# Editing a minibinder against a bacterial response regulator

The target was a bacterial response regulator, or possibly one domain of it. The binding site was a largely helical surface with a nonpolar patch bordered by acidic and polar side chains. The binder was a helical protein of 93 residues. Every structure and outcome here came from computer prediction, so the effects on binding are presumably reasonable guesses, but none was measured.

Target sequence: MTEKVKILLVEDEAITAMMLESELQDMGYQVYNPIATGEAAVKAGKKYRFDVVLMDIRLAGKMNGIEAAKKILSYYQVPIIFMTGYSEHHIKVQAQALGAAAYLVKPIDSTEIKLIIDGLFGEK

Starting binder: RRRRLRREARRRFDRLARHFRRGEPAEELFDFNAEFNEDLLGRIERSEDGLDLVDDLEDELDDFEESVRRYRQARQFAFILRMKIRRLRRELQ

The nonpolar patch comprised the target's Ala14, Ile15, Ala17, Met18 and Met19. Farther along lay its Glu21, Ser22, Gln25 and Asp26, with its Asn33 on a neighboring loop. The binder met this surface with helices 2 and 4.

Each step was compared with the baseline, the best design up to that point. All edited residues belonged to the binder.

## Step 1: Ala34 to Glu, Glu38 to Arg, Glu45 to Leu, Lys84 to Phe

In brief, the prediction for these edits was far worse, and the baseline stood. The variant could not be placed reliably on the target. Previously, Ala34 had rested against the target's Asn33, Glu38 had hydrogen-bonded to it, and Lys84 had formed a salt bridge with the target's Glu21. Glu45 had no lasting contact. Phenylalanine cannot form a salt bridge, which was one plausible cause among several.

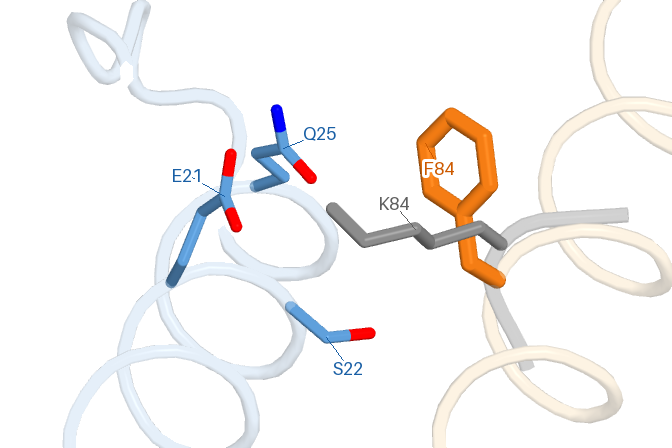
Lys84 to Phe, laid onto the earlier pose near target Glu21, Ser22 and Gln25, with the old side chain gray, the new one orange and target residues blue. Throughout, dashed lines are the polar contacts of just the one model drawn; the text goes by what most predictions agree on, which may be fewer bonds.

## Step 2: Asn33 to Leu

Put simply, this edit was predicted to make the binder hold far less tightly, and it was discarded. The binder's Asn33, on helix 2, had lain against the target's Met18 while hydrogen-bonding to its Glu21. With leucine, no dependable pose emerged. Leucine is similar in size but has no amide, so it probably left the target's carboxylate facing a nonpolar group.

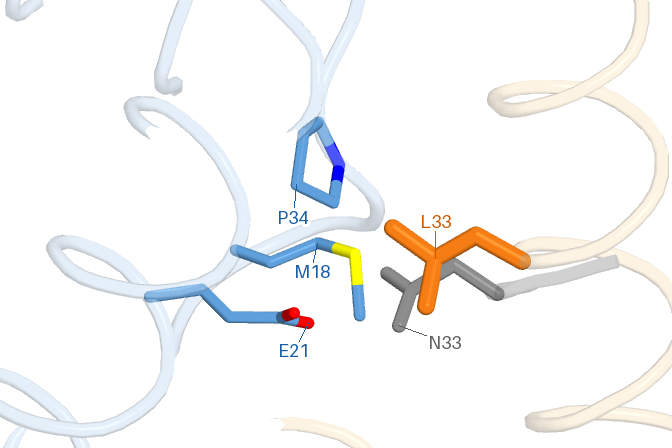
Asn33 to Leu beside target Met18, Glu21 and Pro34.

## Step 3: Arg12 to Lys, Glu28 to Lys, Asp31 to Glu

Against the baseline, predicted binding was stronger, and all three edits were carried forward. None of these positions, on helices 1 and 2, touched the target consistently before or after, so contacts did not explain the gain. The charge reversal at position 28 might have suited the acidic site, but it was not tested alone.

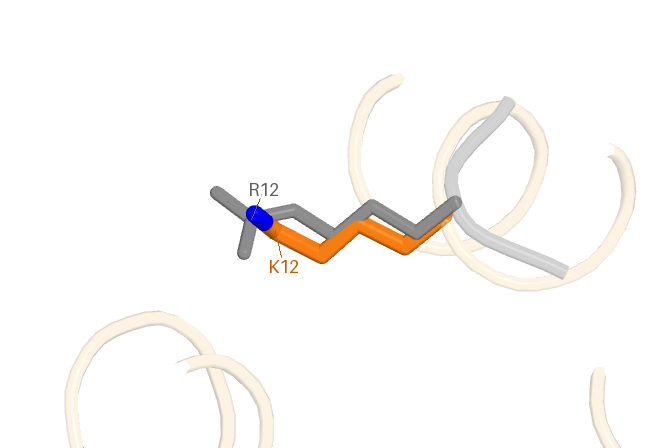
Arg12 to Lys, with no target residue close enough to be drawn.

## Step 4: Glu38 to His, Gln76 to Trp, Ile80 to Gln, Arg87 to Asn

Following these edits, predicted binding was greatly reduced, and the baseline was retained. No reliable complex formed in the model. Ile80 had covered the target's Met18 and Met19, a poor setting for polar glutamine. Arg87 had reached the target's Gln25 and Asp26, whereas asparagine is short and uncharged. Gln76's contact with target Ile15 and Glu38's hydrogen bond were also at stake, so the cause remained open.

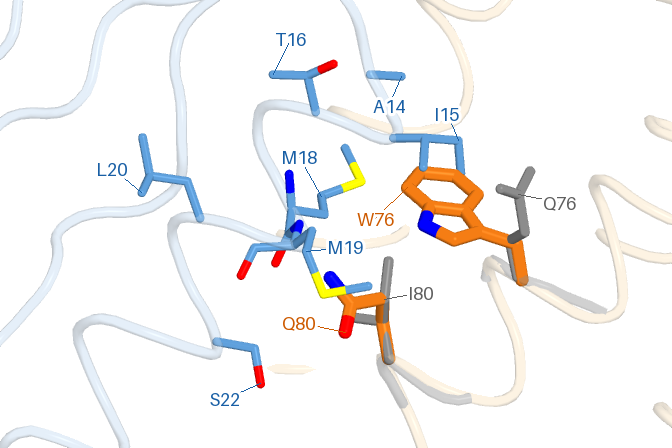
Gln76 to Trp and Ile80 to Gln, laid onto the earlier pose near target Ile15, Met18 and Met19.

## Step 5: Leu29 to Pro, Glu38 to Thr, Phe77 to Ser, Phe79 to Asp

If these edits were made, binding would probably be severely compromised, so they were dropped. The variant's position was uncertain. Leu29 had touched the target's Ala14, Phe77 its Ile15 and Met18, and Phe79 its Met19. Serine and aspartate offer little to such nonpolar partners, proline can distort a helix, and threonine might have been too short for Glu38's hydrogen bond.

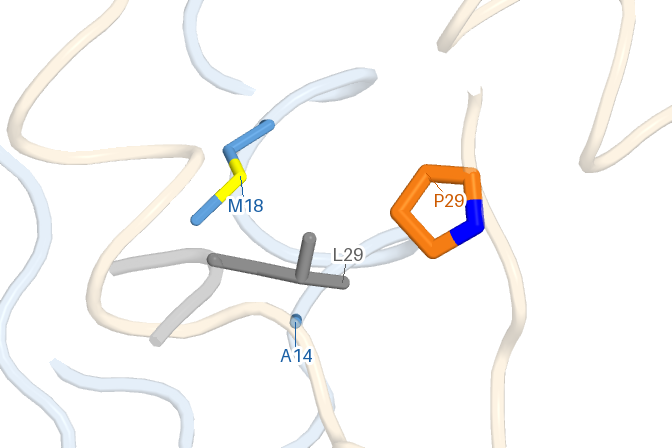
Leu29 to Pro, laid onto the earlier pose near target Ala14 and Met18.

## Step 6: Asn33 to Ala, Glu38 to Arg, Ile80 to Val, Lys84 to Leu

The computed verdict was, in short, much worse, and the baseline was unchanged. No convincing pose was found. Alanine and leucine could not replace the polar bonds that the binder's Asn33 and Lys84 had made to target Glu21. Valine offered less bulk to the target's methionines, and arginine reversed the charge facing its Asn33. Any of these could have contributed.

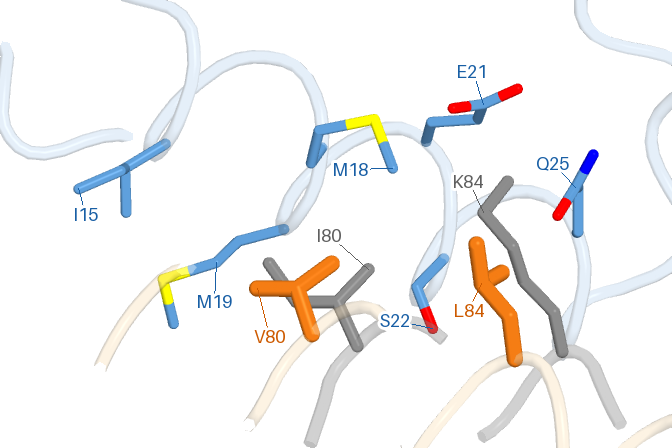
Ile80 to Val and Lys84 to Leu near target Met18, Met19 and Glu21.

## Step 7: Ala34 to Leu, Glu38 to Arg, Gln76 to Met, Lys84 to Ile

Simply stated, this variant was expected to stick far less tightly, and it was set aside. It had no trustworthy placement. Isoleucine removed the charge that had paired with target Glu21, while larger side chains at positions 34 and 38 may have crowded target Asn33. Methionine seemed chemically reasonable beside target Ile15, but its own effect could not be separated.

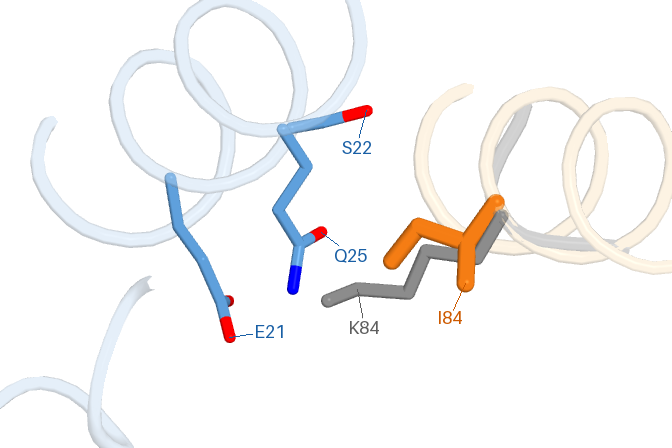
Lys84 to Ile, laid onto the earlier pose near target Glu21, Ser22 and Gln25.

## Step 8: Lys84 to Arg

Compared with the baseline, arginine gave weaker predicted binding, and lysine stayed. Arginine preserved the salt bridge to the target's Glu21 and added hydrogen bonds to its Ser22 and the backbone of its Met18. The contacts therefore did not explain the decline. Perhaps the broader guanidinium group fitted less easily; extra hydrogen bonds did not guarantee a better design.

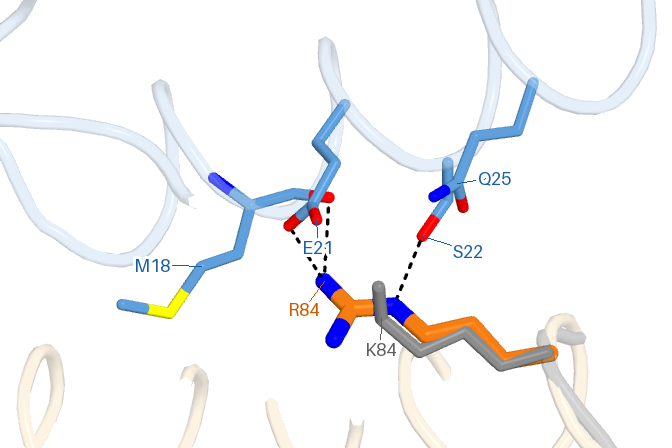
Lys84 to Arg among target Met18, Glu21, Ser22 and Gln25.

## Step 9: Asn33 to Leu

After this edit, modelled binding was sharply reduced, and asparagine was kept. As in step 2, leucine yielded no reliable pose in place of the contacts with target Met18 and Glu21. The edits from step 3 had evidently not relieved the apparent need for a hydrogen-bond donor here.

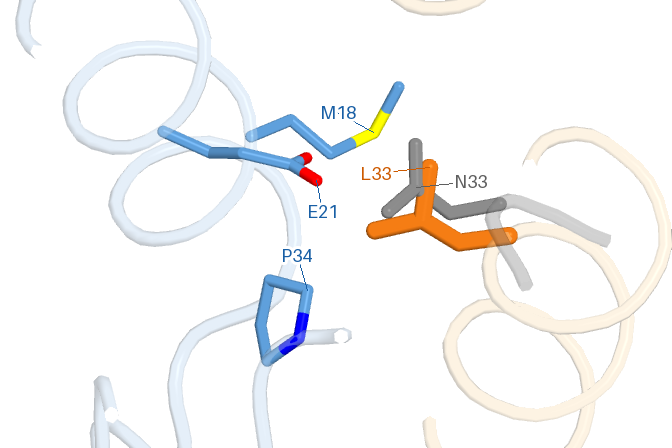
Asn33 to Leu near target Met18, Glu21 and Pro34.

## Step 10: Ala34 to Ser, Gln73 to Tyr, Arg87 to Tyr

Were these edits adopted, binding would probably be badly impaired, so the baseline remained. Ser34 still touched target Asn33. Where Gln73 had only grazed target Ile15, tyrosine lay against it and hydrogen-bonded to target Glu13. Tyr87 contacted the target's Gln25 and Asp26 and hydrogen-bonded to its Lys4, but lost arginine's hydrogen bond to Gln25 and salt bridge to Asp26. Those losses may have outweighed the new contacts.

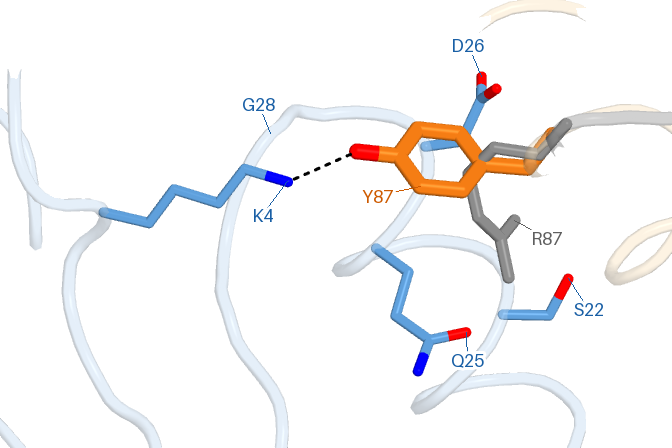
Arg87 to Tyr near target Lys4, Gln25 and Asp26.

## Step 11: Val54 to Leu

In a word, the prediction was better, and this variant became the baseline. Neither side chain at this helix 3 position made persistent contact with the target. Leucine favors helices more than valine does, so it may have steadied the binder's fold, although the contacts offered no explanation.

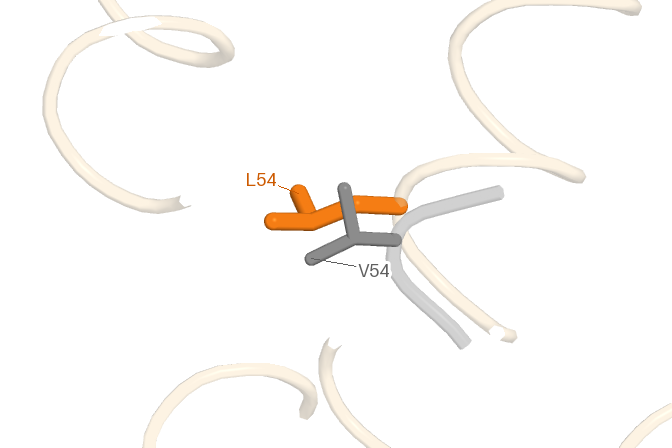
Val54 to Leu, with no target residue near enough to be drawn.

## Step 12: Arg1 to Gly, Arg11 to Asp, Gln76 to Leu

Put plainly, these edits were predicted to loosen binding greatly, and they were not kept. Leu76 lay against target Ile15 as glutamine had, while positions 1 and 11 stayed clear of the interface. The contacts did not account for the loss. Removing positive charge and adding an aspartate may have disturbed the fold or lessened attraction to the acidic site.

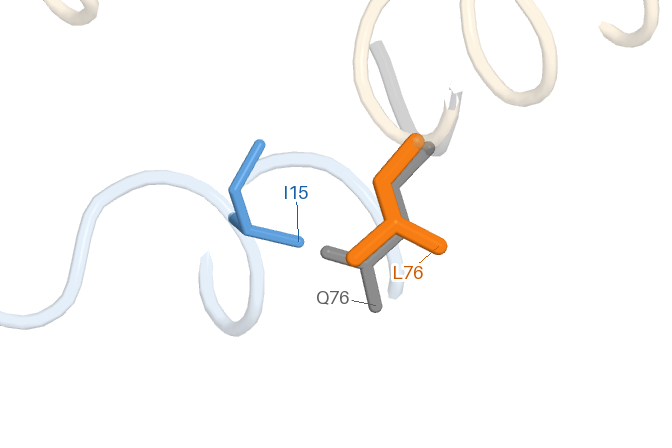
Gln76 to Leu beside target Ile15.

## Step 13: Ala34 to Glu, Asn37 to Asp, Leu51 to Phe, Lys84 to Phe

Set against the baseline, predicted binding was far weaker, and the edits were discarded. No credible pose remained. Asn37 had hydrogen-bonded to the target's Glu21 and Asn33, and aspartate would be expected to repel that glutamate. Lys84 had paired with the same glutamate and touched target Ser22. Glu34 added yet more negative charge nearby, whereas Leu51 had been outside the interface.

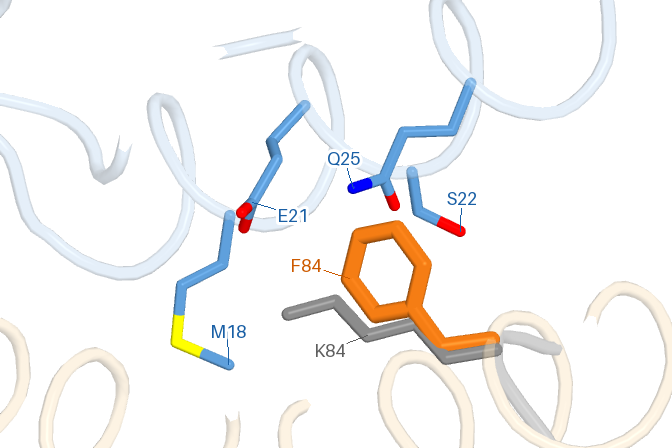
Lys84 to Phe, laid onto the earlier pose near target Met18, Glu21 and Ser22.

## Step 14: Phe30 to Lys, Asn33 to Met, Ala34 to Leu, Ile80 to Asn

With these edits, computed binding fell steeply, leaving the baseline in place. The model found no settled arrangement. Phe30 had nestled among the target's Asp12, Glu13, Ala14, Ala17, Pro34 and Ala36, where flexible lysine would poorly imitate a ring. Met33 lacked the amide for target Glu21, Leu34 added bulk, and Asn80 brought polarity to the target's methionines. No single edit could be blamed.

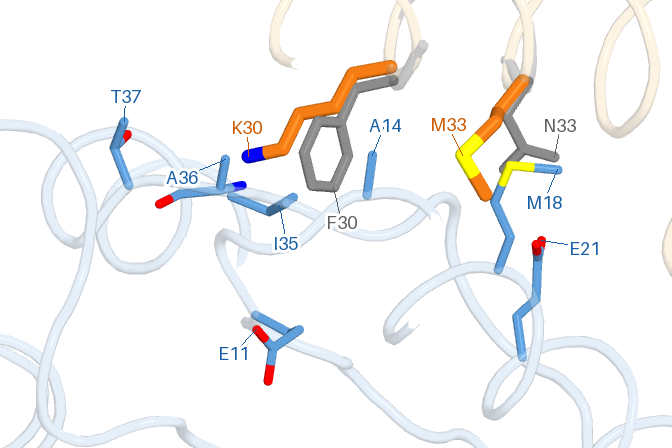
Phe30 to Lys and Asn33 to Met, laid onto the earlier pose near target Ala14, Met18, Glu21 and Ala36.

## Step 15: Phe30 to Asp

If this edit were made, binding would probably suffer heavily, so phenylalanine stayed. The ring's broad contact gave way to an uncertain pose. This isolated edit suggested that Phe30 was an anchor: aspartate would leave its niche underfilled and bring a negative charge near the target's Asp12 and Glu13.

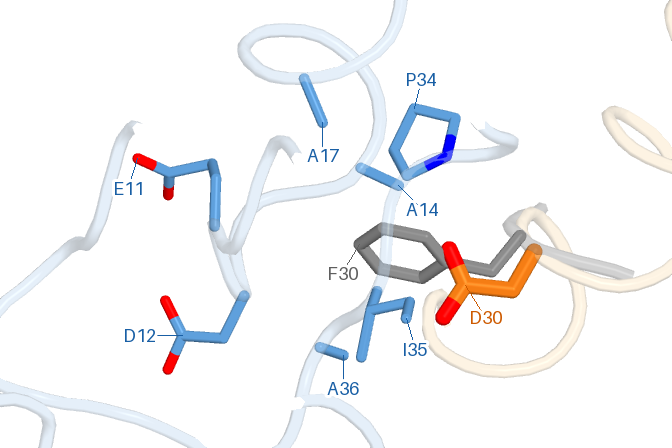
Phe30 to Asp, laid onto the earlier pose near target Asp12, Ala14, Ala17, Pro34 and Ala36.

## Step 16: Leu5 to Phe, Asp63 to Glu, Arg72 to Glu, Gln76 to Leu

Summed up in one word, the predicted result was better, and all four edits entered the baseline. Leu76 maintained the contact with target Ile15, a natural nonpolar pairing, although the binder's Gln73 lost its own contact there. The other edited positions had no sustained target contact. Because Leu76 also appeared in step 12, its accompanying edits evidently mattered, and it could not take the credit alone.

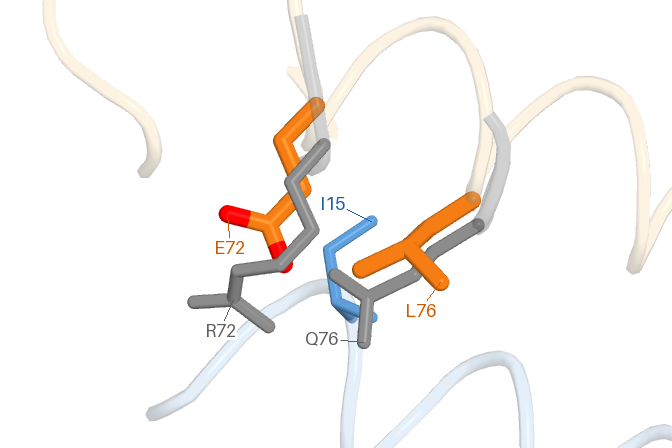
Gln76 to Leu and Arg72 to Glu, with target Ile15.

## The resulting design

The best design combined steps 3, 11 and 16. It was predicted to bind far better than the start, with a confidently modelled interface.

Final binder: RRRRFRREARRKFDRLARHFRRGEPAEKLFEFNAEFNEDLLGRIERSEDGLDLLDDLEDELDEFEESVRRYEQARLFAFILRMKIRRLRRELQ

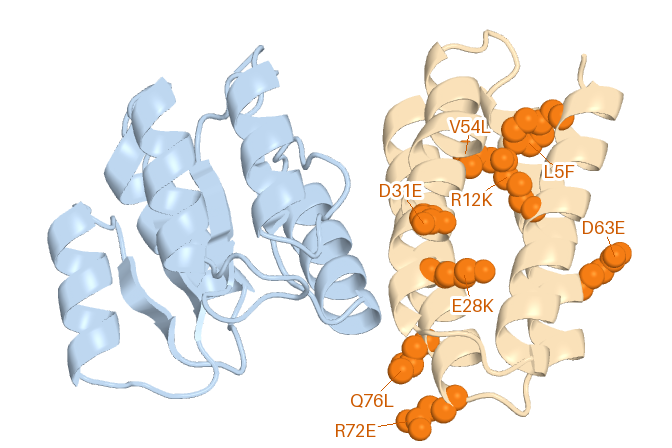
The whole final complex, with the target pale blue, the binder pale orange and side chains that differ from the start as orange spheres.

## What this target wants from a binder

The predictions favored a nonpolar core. The binder's Phe30 supplied a large ring near target Ala14 and Ala17, while Leu29, Leu76, Phe77, Phe79, Ile80 and Met83 covered the patch extending through target Ile15, Met18 and Met19. Among these, only Phe30 was tested alone.

Around that core, they favored polar partners. The binder's Asn33, Asn37 and Lys84 met target Glu21, with lysine preferred to arginine. Arg87 engaged target Gln25 and Asp26, and Arg90 also paired with that aspartate. Small Ala34 and hydrogen-bonding Glu38 faced target Asn33, though neither was edited in isolation.

The predictions argued against nonpolar partners for target Glu21, acidic groups at binder position 30 and, less certainly, polar residues over the target's methionines or loss of the charge at binder position 87. They favored preserving the existing contacts while refining the surrounding helices, where most of the retained edits lay.